Target, NrdH-redoxin from Actinomycetota: MSPLLRRKSPEPADRTVTLVAKPGCHLCDEAREVIVRVTAELGAAFEEKDITQDEELYRRYWEQIPVTLVDGRQHDFWRVDESRLRKALGA

Starting binder, a nanobody: QVQLVESGGGLVQAGGSLRLSCAASGATSSLIDVTWFRQAPGKEREFVAAVWWSDGRTTYLPSVKGRFTISRDNAKNTVYLQMSSLKPEDTAVYYCGGRAFSSGGGYEITVYWGQGTQVTVSS

Folding the sequences together gives this model.
């Protein structure tokens, strides 16, 4: 058997969702609610980054916040759709 | 491609009302939602309200909730922002932005912007 020729997609519990946000951002609060609920349900990790604490993050993301990253890759911006996020996490 | 055109801005006295329109044309079946933002001089662009294109769900900036209503007319592919009880602090250029799936793969989301419409609320 050649297990190296067949790779299973990461399980939801092996994935990380990152919210790129800033304080006082209403859309960020709405996105956080969806992300926290979905990640808690699926066992995925959640982290949040504040663009006001990092000049590079600010320059890169300020116009699109909130930005949702899955395993470091941009998944969504301004809002997050629960169905799309679940699919991105392998559910 | 999607095109968005705003209209309905103008000068109004405090306490008055205006209805803004965001007319969508082109590949409108690719739209995910339409969002109104506003930007006053010297301030950052600010979210105001959004409506999902498919099912009409809405969300609002708390400071406008109860005064502004966003809606969609399916037959006209147009999103409205009904503004009432207007205050001088509502003075801004209002923009509609549409998020849409790109035609090239079904996963990527792009944004289309209208040109903006000025709302001026005099005291």
């Amino acid at each position: 058997m050649s297990p190296l020729l067949r790779r299973k997609s990461p399980e939801p519990a092996d994935r990380t969702v990152t919210l790129v946000a800033k304080p006082g951002c209403h859309l960020c609060d709405e996105a956080r609610e969806v992300i926290v609920r979905v990640t808690a349900e699926l066992g995925a990790a959640f982290e949040e980054k504040d663009i006001t604490q990092d000049e590079e993050l600010y320059r890169r993301y300020w116009e699109q916040i909130p930005v949702t990253l899955v395993d470091g890759r941009q998944h969504d911006f301004w809002r997050v759709d629960e169905s799309r996020l679940r699919k991105a996490l392998g559910a | 491609q999607v095109q968005l055109v705003e209209s309905g801005g103008g000068l109004v006295q405090a306490g008055g009302s205006l209805r803004l329109s965001c007319a969508a044309s082109g590949a409108t079946s690719s739209l995910i939602d339409v969002t109104w933002f506003r930007q006053a001089p010297g301030k950052e662009r600010e979210f105001v309200a959004a409506v999902w294109w498919s099912d009409g769900r809405t969300t609002y900036l708390p400071s406008v909730k109860g005064r502004f209503t966003i809606s969609r007319d399916n037959a006209k592919n147009t999103v409205y922002l009904q503004m009432s009880s207007l205050k001088p602090e509502d003075t801004a250029v209002y923009y509609c932005g549409g998020r849409a799936f790109s035609s090239g793969g079904g996963y990527e989301i792009t944004v289309y912007w209208g040109q903006g419409t000025q709302v001026t609320v005099s005291s």

Residues are numbered sequentially along each chain, not by an antibody scheme. The target site centred on a strand and loop running from Asp76 to Asp81, flanked by helical His26, Leu27, Glu30 and Arg84. The binder met Arg79 with CDR1 and CDR2, Phe77 and Trp78 with CDR3, and Trp78, His26 and Leu27 with its framework. All structures and binding effects here, however plausible, were computed rather than measured.

## Trial 1: position 99

Arg99→Val replaced a CDR3 residue that formed a salt bridge with target Asp76, hydrogen-bonded to the Phe77 backbone and lay against Phe77 and Trp78, near the like-charged Arg79. The binder was predicted to bind far worse, and no reliable pose emerged. Short, uncharged valine presumably could not replace those polar interactions.

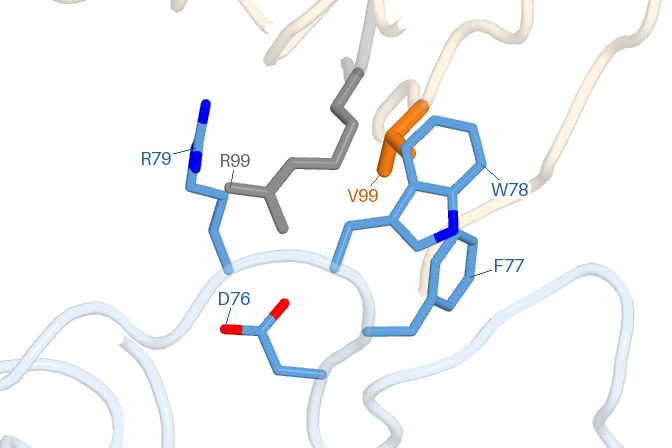
Arg99→Val beside target Asp76, Phe77, Trp78 and Arg79, with the old side chain gray, the new one orange and target residues blue. Here and below, any dashes link polar atoms that lie close in one sampled model; the discussion ignores those that don't recur across predictions.

## Trial 2: positions 33 and 107

In Asp33→Ser + Tyr107→Asp, the CDR1 aspartate had paired with target Arg79, while the CDR3 tyrosine only grazed Arg84. The predicted interaction was strongly disfavoured, and the binder could not be placed confidently. Losing the salt bridge was a plausible cause, though neither mutation was tested alone.

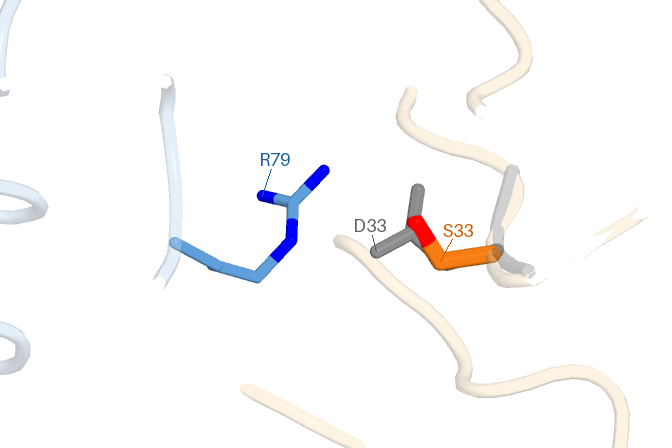
Asp33→Ser, overlaid on the parent pose, beside target Arg79.

## Trial 3: positions 35, 99 and 110

Thr35→Ile + Arg99→Lys + Thr110→Asp altered a hydrogen-bond partner of target Arg79, the partner of Asp76, and a residue without steady contact. This variant was predicted to bind far better and became the parent sequence.

Ile35 packed against target Trp78. Lys99 kept arginine's favourable contacts, added a hydrogen bond to the Arg79 backbone and no longer showed the like-charge contact. Asp110 made no lasting contact. Binder Thr59 switched its hydrogen bond from Glu30 to Arg79, and Trp52 reached Val80. Better burial of Trp78 and reduced repulsion may both have helped.

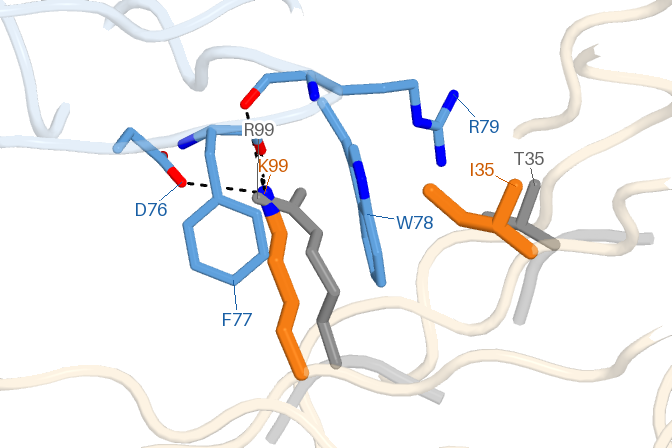
Arg99→Lys and Thr35→Ile with target Asp76, Phe77, Trp78 and Arg79.

## Trial 4: positions 57, 97 and 107

Arg57→Phe + Gly97→Arg + Tyr107→Asp changed a salt-bridge partner of target Asp81 and residues that brushed Trp78 and Arg84. Predicted binding weakened sharply, leaving no dependable pose. The lost ion pair or crowding near Trp78 could have been responsible, as could Asp107, shared with trial 2.

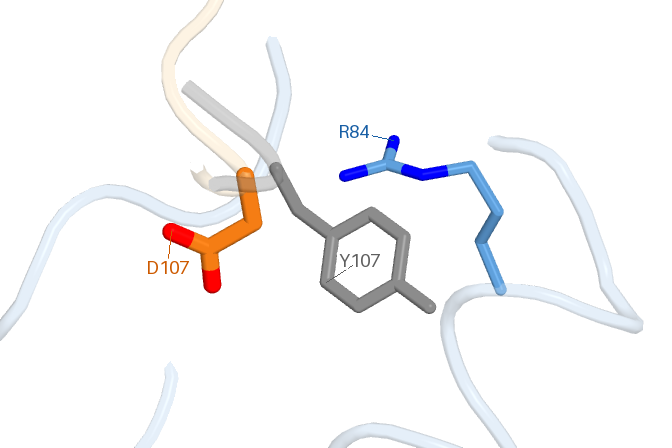
Tyr107→Asp, overlaid on the parent pose, near target Arg84.

## Trial 5: positions 33 and 98

Asp33→Tyr + Gly98→Tyr put aromatic rings in place of the acid paired with target Arg79 and a glycine skimming Trp78. The binder was expected to bind far worse, and its placement was uncertain. The pair removed a complementary charge and probably added more bulk than the site could hold.

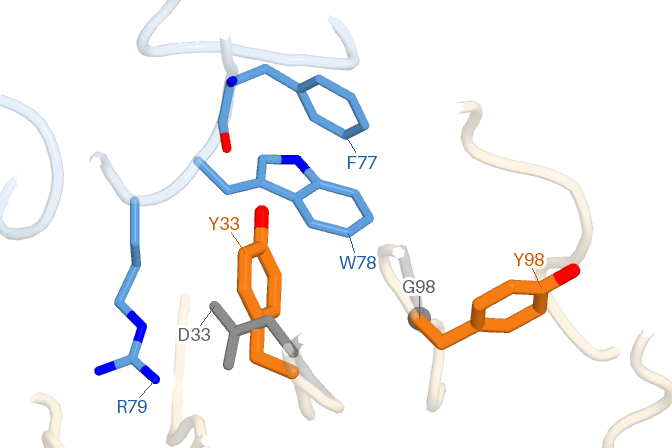
Asp33→Tyr and Gly98→Tyr, overlaid on the parent pose, with target Phe77, Trp78 and Arg79.

## Trial 6: positions 57, 59 and 99

Arg57→Thr + Thr59→Trp + Lys99→Glu replaced the partners of target Asp81 and Asp76, and a threonine touching Glu30 and Arg79. The modelled interaction was heavily disfavoured, with no convincing pose. Two salt bridges were forfeited, and Glu99 would probably have repelled Asp76.

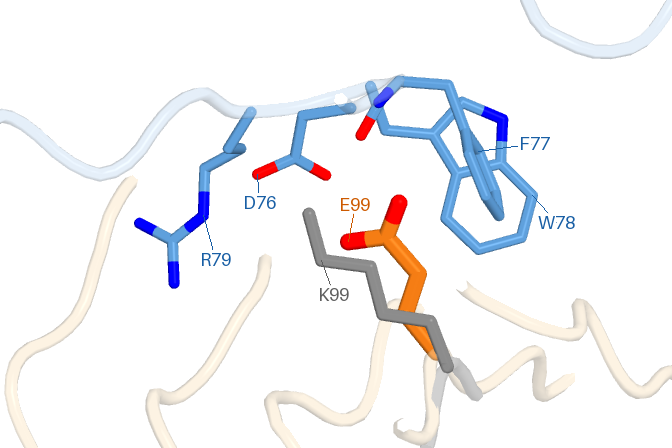
Lys99→Glu, overlaid on the parent pose, with target Asp76, Phe77, Trp78 and Arg79.

## Trial 7: positions 33 and 59

Asp33→Glu + Thr59→Arg lengthened two side chains bonded to target Arg79, the second also resting on Glu30. The variant was predicted to bind far worse than the parent sequence. Glu33 kept the salt bridge and Arg59 formed one with Glu30, but Arg59 also approached the positive Arg79. Binder Trp52 lost Val80 and Phe101 lost Arg84, although Val111 reached Gln64. Repulsion and disturbed packing may have outweighed the extra ion pair.

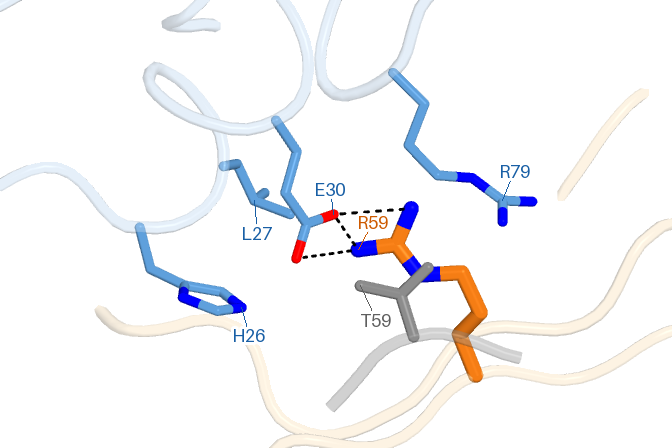
Thr59→Arg among target His26, Leu27, Glu30 and Arg79.

## Trial 8: position 111

Val111→Pro changed a CDR3 residue lying against target Phe77 and Trp78. Predicted binding improved, and the mutation was carried forward. Proline kept both contacts, while framework Phe37 gained target Leu27 and Leu61 gained His26. Its ring may have stiffened the loop in a suitable shape while still offering a nonpolar surface.

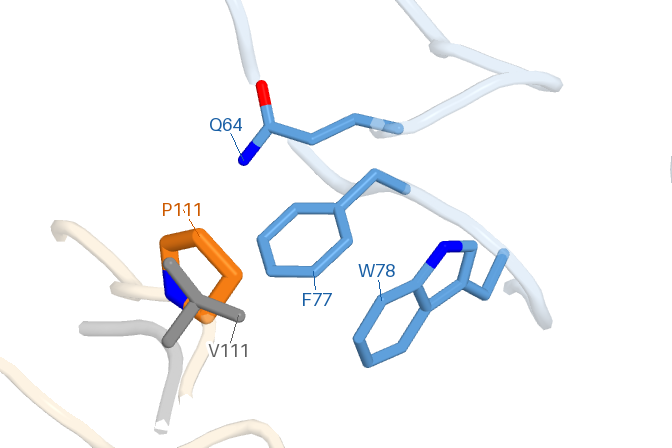
Val111→Pro with target Gln64, Phe77 and Trp78.

## Trial 9: positions 33 and 110

Asp33→Asn + Asp110→Glu neutralised the partner of target Arg79 and extended a residue that grazed Phe77. The binder was predicted to bind far worse and found no reliable pose. Asparagine nearly matches aspartate in size, which suggested that the charge mattered, although Glu110 could have contributed.

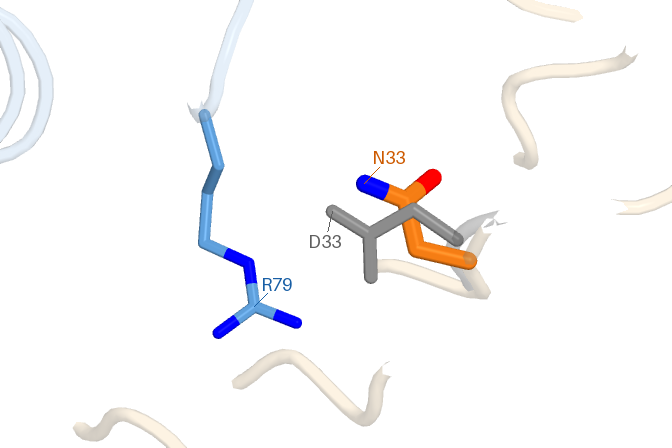
Asp33→Asn, overlaid on the parent pose, beside target Arg79.

## Trial 10: position 50

Ala50→Glu replaced a small CDR2 residue packed against target Arg79. The computed interaction was strongly disfavoured. Glu50 formed a salt bridge with Arg79, but binder Asp33 lost its own, Trp52 lost contact with that arginine, and Phe47 traded His26 for it. The new acid apparently competed for a residue that was already well accommodated.

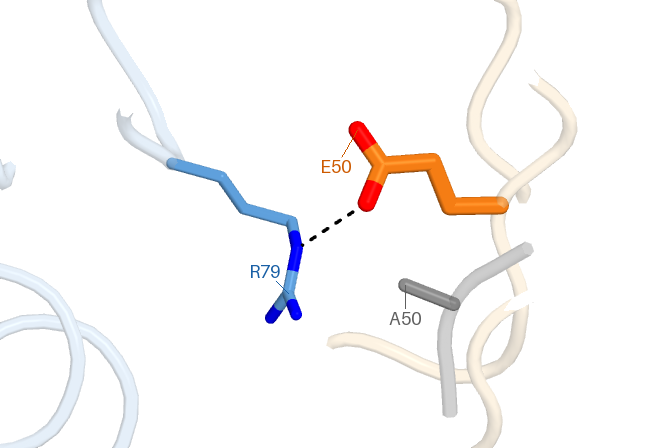
Ala50→Glu beside target Arg79.

## Trial 11: positions 52, 59 and 107

In Trp52→Asn + Thr59→Asn + Tyr107→Phe, the tryptophan had covered target Arg79, Val80 and Asp81, the threonine had hydrogen-bonded to Arg79, and the tyrosine had made a backbone hydrogen bond with Arg84. The variant was predicted to bind about as well as the parent sequence, which was retained. Asn52 and Phe107 made only marginal contact and binder Phe37 lost Leu27, but Asn59 bonded to both Glu30 and Arg79, perhaps compensating.

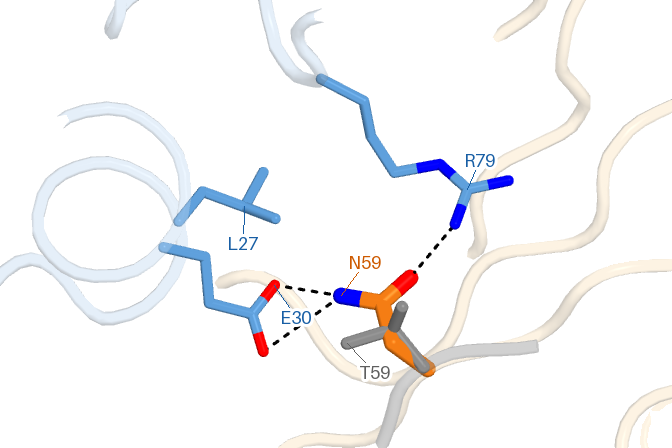
Thr59→Asn with target Leu27, Glu30 and Arg79.

## Trial 12: positions 50, 97 and 112

Ala50→Val + Gly97→Glu + Tyr112→Arg changed the alanine against target Arg79 and two residues at the edge of Trp78. Predicted binding fell steeply. The pose shifted, Val50 and Arg112 had no steady contact, and Glu97 met Trp78 but lay near the like-charged Glu63. Despite some new packing, binder Asp33 lost Arg79 and framework contacts with His26 and Leu27 were lost. Crowding and repulsion may have displaced the binder.

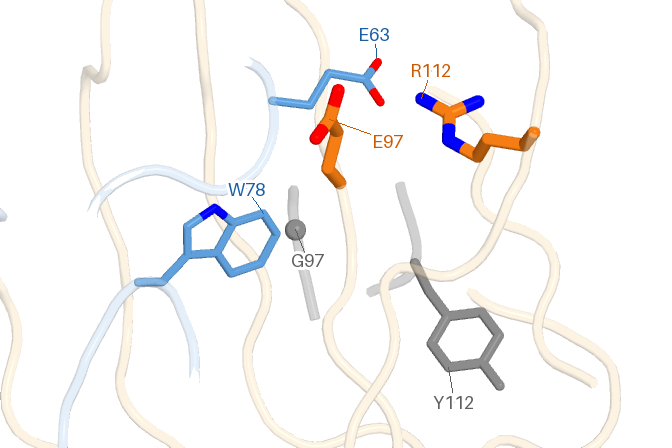
Gly97→Glu and Tyr112→Arg with target Glu63 and Trp78.

## Trial 13: positions 35, 50 and 99

Ile35→Met + Ala50→His + Lys99→Trp altered residues contacting target Trp78, Arg79 and the whole Asp76 to Arg79 stretch, respectively. The binder was expected to bind far worse, with no trustworthy pose. Tryptophan could not pair with Asp76 as lysine had, and both new rings probably crowded the interface.

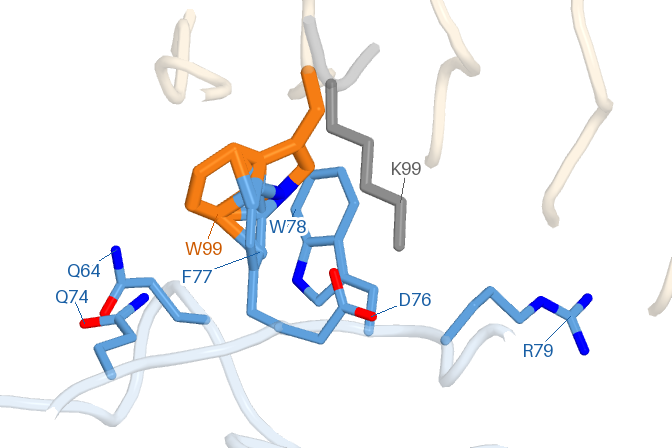
Lys99→Trp with target Gln64, Gln74, Asp76, Phe77, Trp78 and Arg79.

## Trial 14: positions 35, 109 and 112

Ile35→Val + Ile109→Thr + Tyr112→Val trimmed side chains that packed on target Trp78, packed on Phe77 and Arg84, and brushed Trp78, respectively. The predicted interaction was strongly disfavoured. The binder took a different pose, with Val35 on Trp62 and the other two lacking steady contact. The smaller residues perhaps left too little nonpolar surface to hold the aromatic pair.

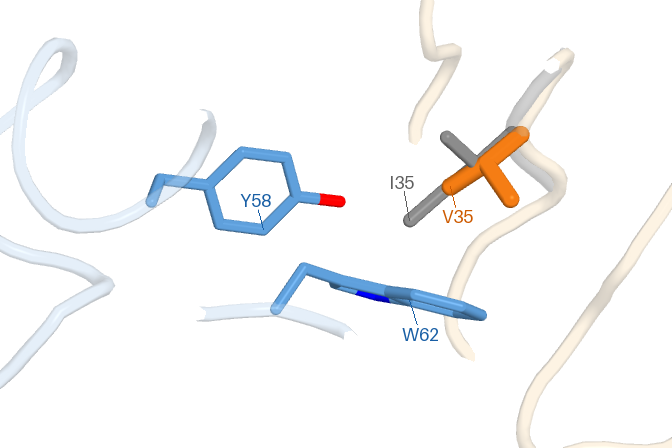
Ile35→Val near target Tyr58 and Trp62, with the parent binder overlaid on the new pose.

## Trial 15: positions 51 and 52

Val51→Gln + Trp52→Asp changed a residue grazing target Arg79 and the ring covering Arg79 to Asp81. The variant was predicted to bind worse than the parent sequence. Gln51 remained peripheral, and Asp52 gave up the packing and sat near the like-charged Asp81, though binder Tyr60 gained a backbone hydrogen bond with His26. Either mutation could have been the cause.

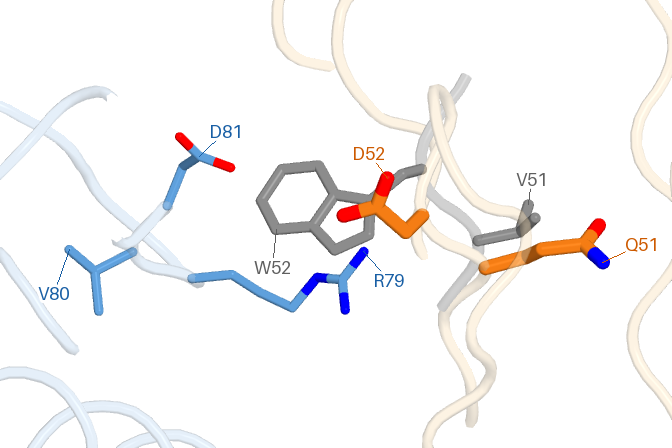
Trp52→Asp and Val51→Gln with target Arg79, Val80 and Asp81.

## Trial 16: positions 99, 109 and 112

Lys99→Leu + Ile109→Val + Tyr112→Arg replaced the partner of target Asp76, a residue against Phe77 and Arg84, and one skimming Trp78. Modelled binding weakened greatly, and no pose was convincing. As in trial 1, a purely nonpolar residue at 99 seemed unable to stand in for a cation, though here the mutation was not isolated.

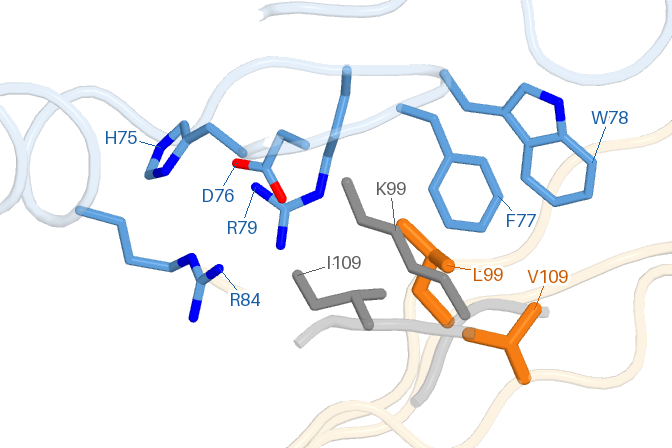
Lys99→Leu and Ile109→Val with target His75 to Arg79 and Arg84.

## Trial 17: positions 97, 98 and 99

Gly97→Pro + Gly98→Asn + Lys99→Arg changed two glycines bordering target Trp78 and the lysine paired with Asp76. The binder was predicted to bind far worse. Pro97 packed on Trp78 and Asn98 made no steady contact. Arg99 kept its hold on Phe77 and Trp78 but missed Asp76, while binder Thr59 lost Arg79 and Ile109 lost Phe77. Since arginine had reached Asp76 in the starting design, replacing the glycines may have distorted the loop.

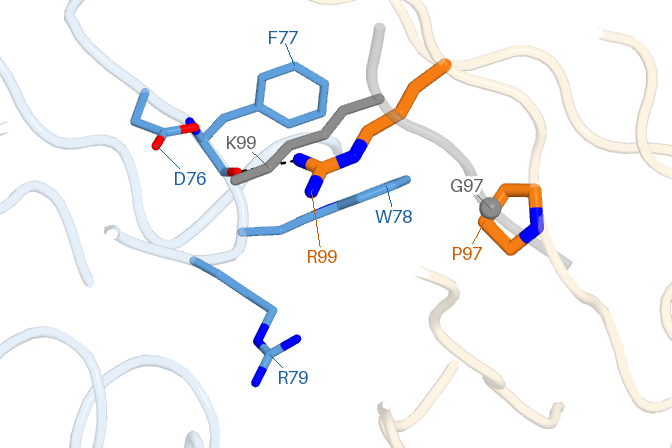
Lys99→Arg and Gly97→Pro with target Asp76, Phe77, Trp78 and Arg79.

## Trial 18: positions 52 and 59

Trp52→Glu + Thr59→Asp put acids in place of the ring over target Arg79 to Asp81 and a hydrogen-bond partner of Arg79. The predicted interaction was favoured, and this variant became the parent sequence.

Asp59 hydrogen-bonded to target His26, but the other changes looked unhelpful. Glu52 lay near Asp81, Asp59 near Glu30 and Lys99 near Arg84, all like-charge pairs, and binder Phe37 and Leu61 lost the packing gained in trial 8. The contacts did not readily explain the result.

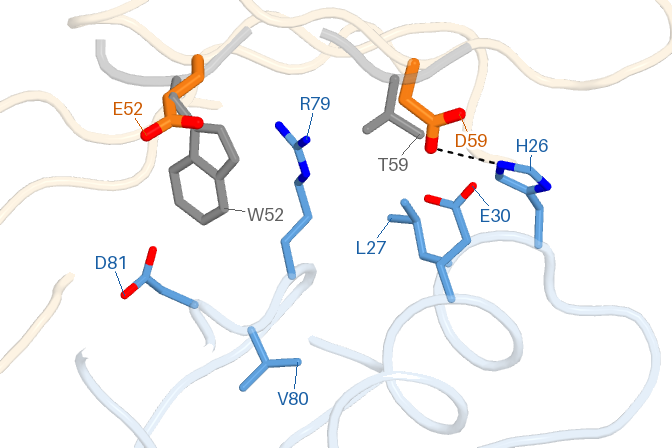
Thr59→Asp and Trp52→Glu with target His26, Leu27, Glu30, Arg79, Val80 and Asp81.

## Trial 19: positions 59 and 111

Asp59→Val + Pro111→Tyr replaced the hydrogen-bond partner of target His26 and the proline against Phe77 and Trp78. The variant was predicted to bind far worse than the parent sequence. Val59 packed on Glu30, Tyr111 kept both aromatic contacts and added Gln64 and a hydrogen bond to Glu63, and binder Ala50 lost Arg79. Losing the His26 bond or proline's rigidity may have cost more than the added contacts returned.

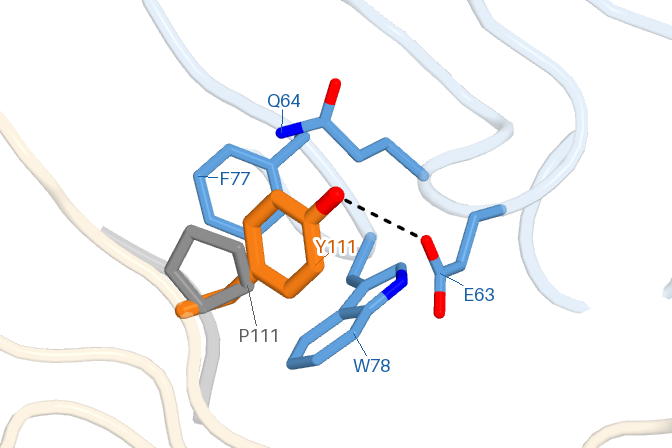
Pro111→Tyr with target Glu63, Gln64, Phe77 and Trp78.

## The resulting design

The best design came from trial 18 and carried Thr35→Ile + Trp52→Glu + Thr59→Asp + Arg99→Lys + Thr110→Asp + Val111→Pro. It had a confidently modelled interface and was predicted to bind far better than the starting nanobody.

Final sequence: QVQLVESGGGLVQAGGSLRLSCAASGATSSLIDVIWFRQAPGKEREFVAAVEWSDGRTDYLPSVKGRFTISRDNAKNTVYLQMSSLKPEDTAVYYCGGKAFSSGGGYEIDPYWGQGTQVTVSS

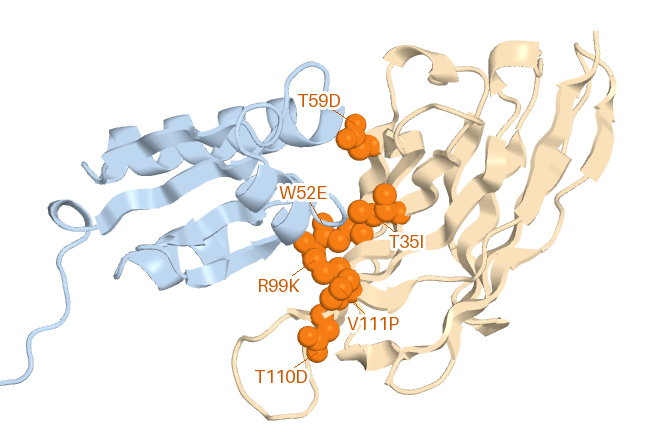
The final complex, with the target pale blue, the binder pale orange and side chains that differ from the start as orange spheres.

The predictions favoured a nonpolar surface around target Phe77 and Trp78, supplied by binder Ile35, Phe37, Ile109, Pro111 and Trp113, with two salt bridges beside it. Position 99 suited a long cation, lysine in the best designs, reaching target Asp76 and the neighbouring backbone. Position 33 suited aspartate facing target Arg79, with a small alanine at 50. Position 59 accepted short polar residues, and the tryptophan at 52 was dispensable in some combinations. At the edges, binder Phe47, Tyr60 and Pro62 held the His26 helix, Phe101 met Arg84, and Glu44 and Arg45 paired with target Lys22 and Glu63, though none of these was mutated.

The predictions argued against removing the charge at 33 or 99, placing a competing acid at 50, replacing the glycines at 97 and 98, or shrinking the isoleucines at 35 and 109, although much of this evidence came from combined mutations. They did not favour a new salt bridge or extra packing when it came at the expense of established contacts.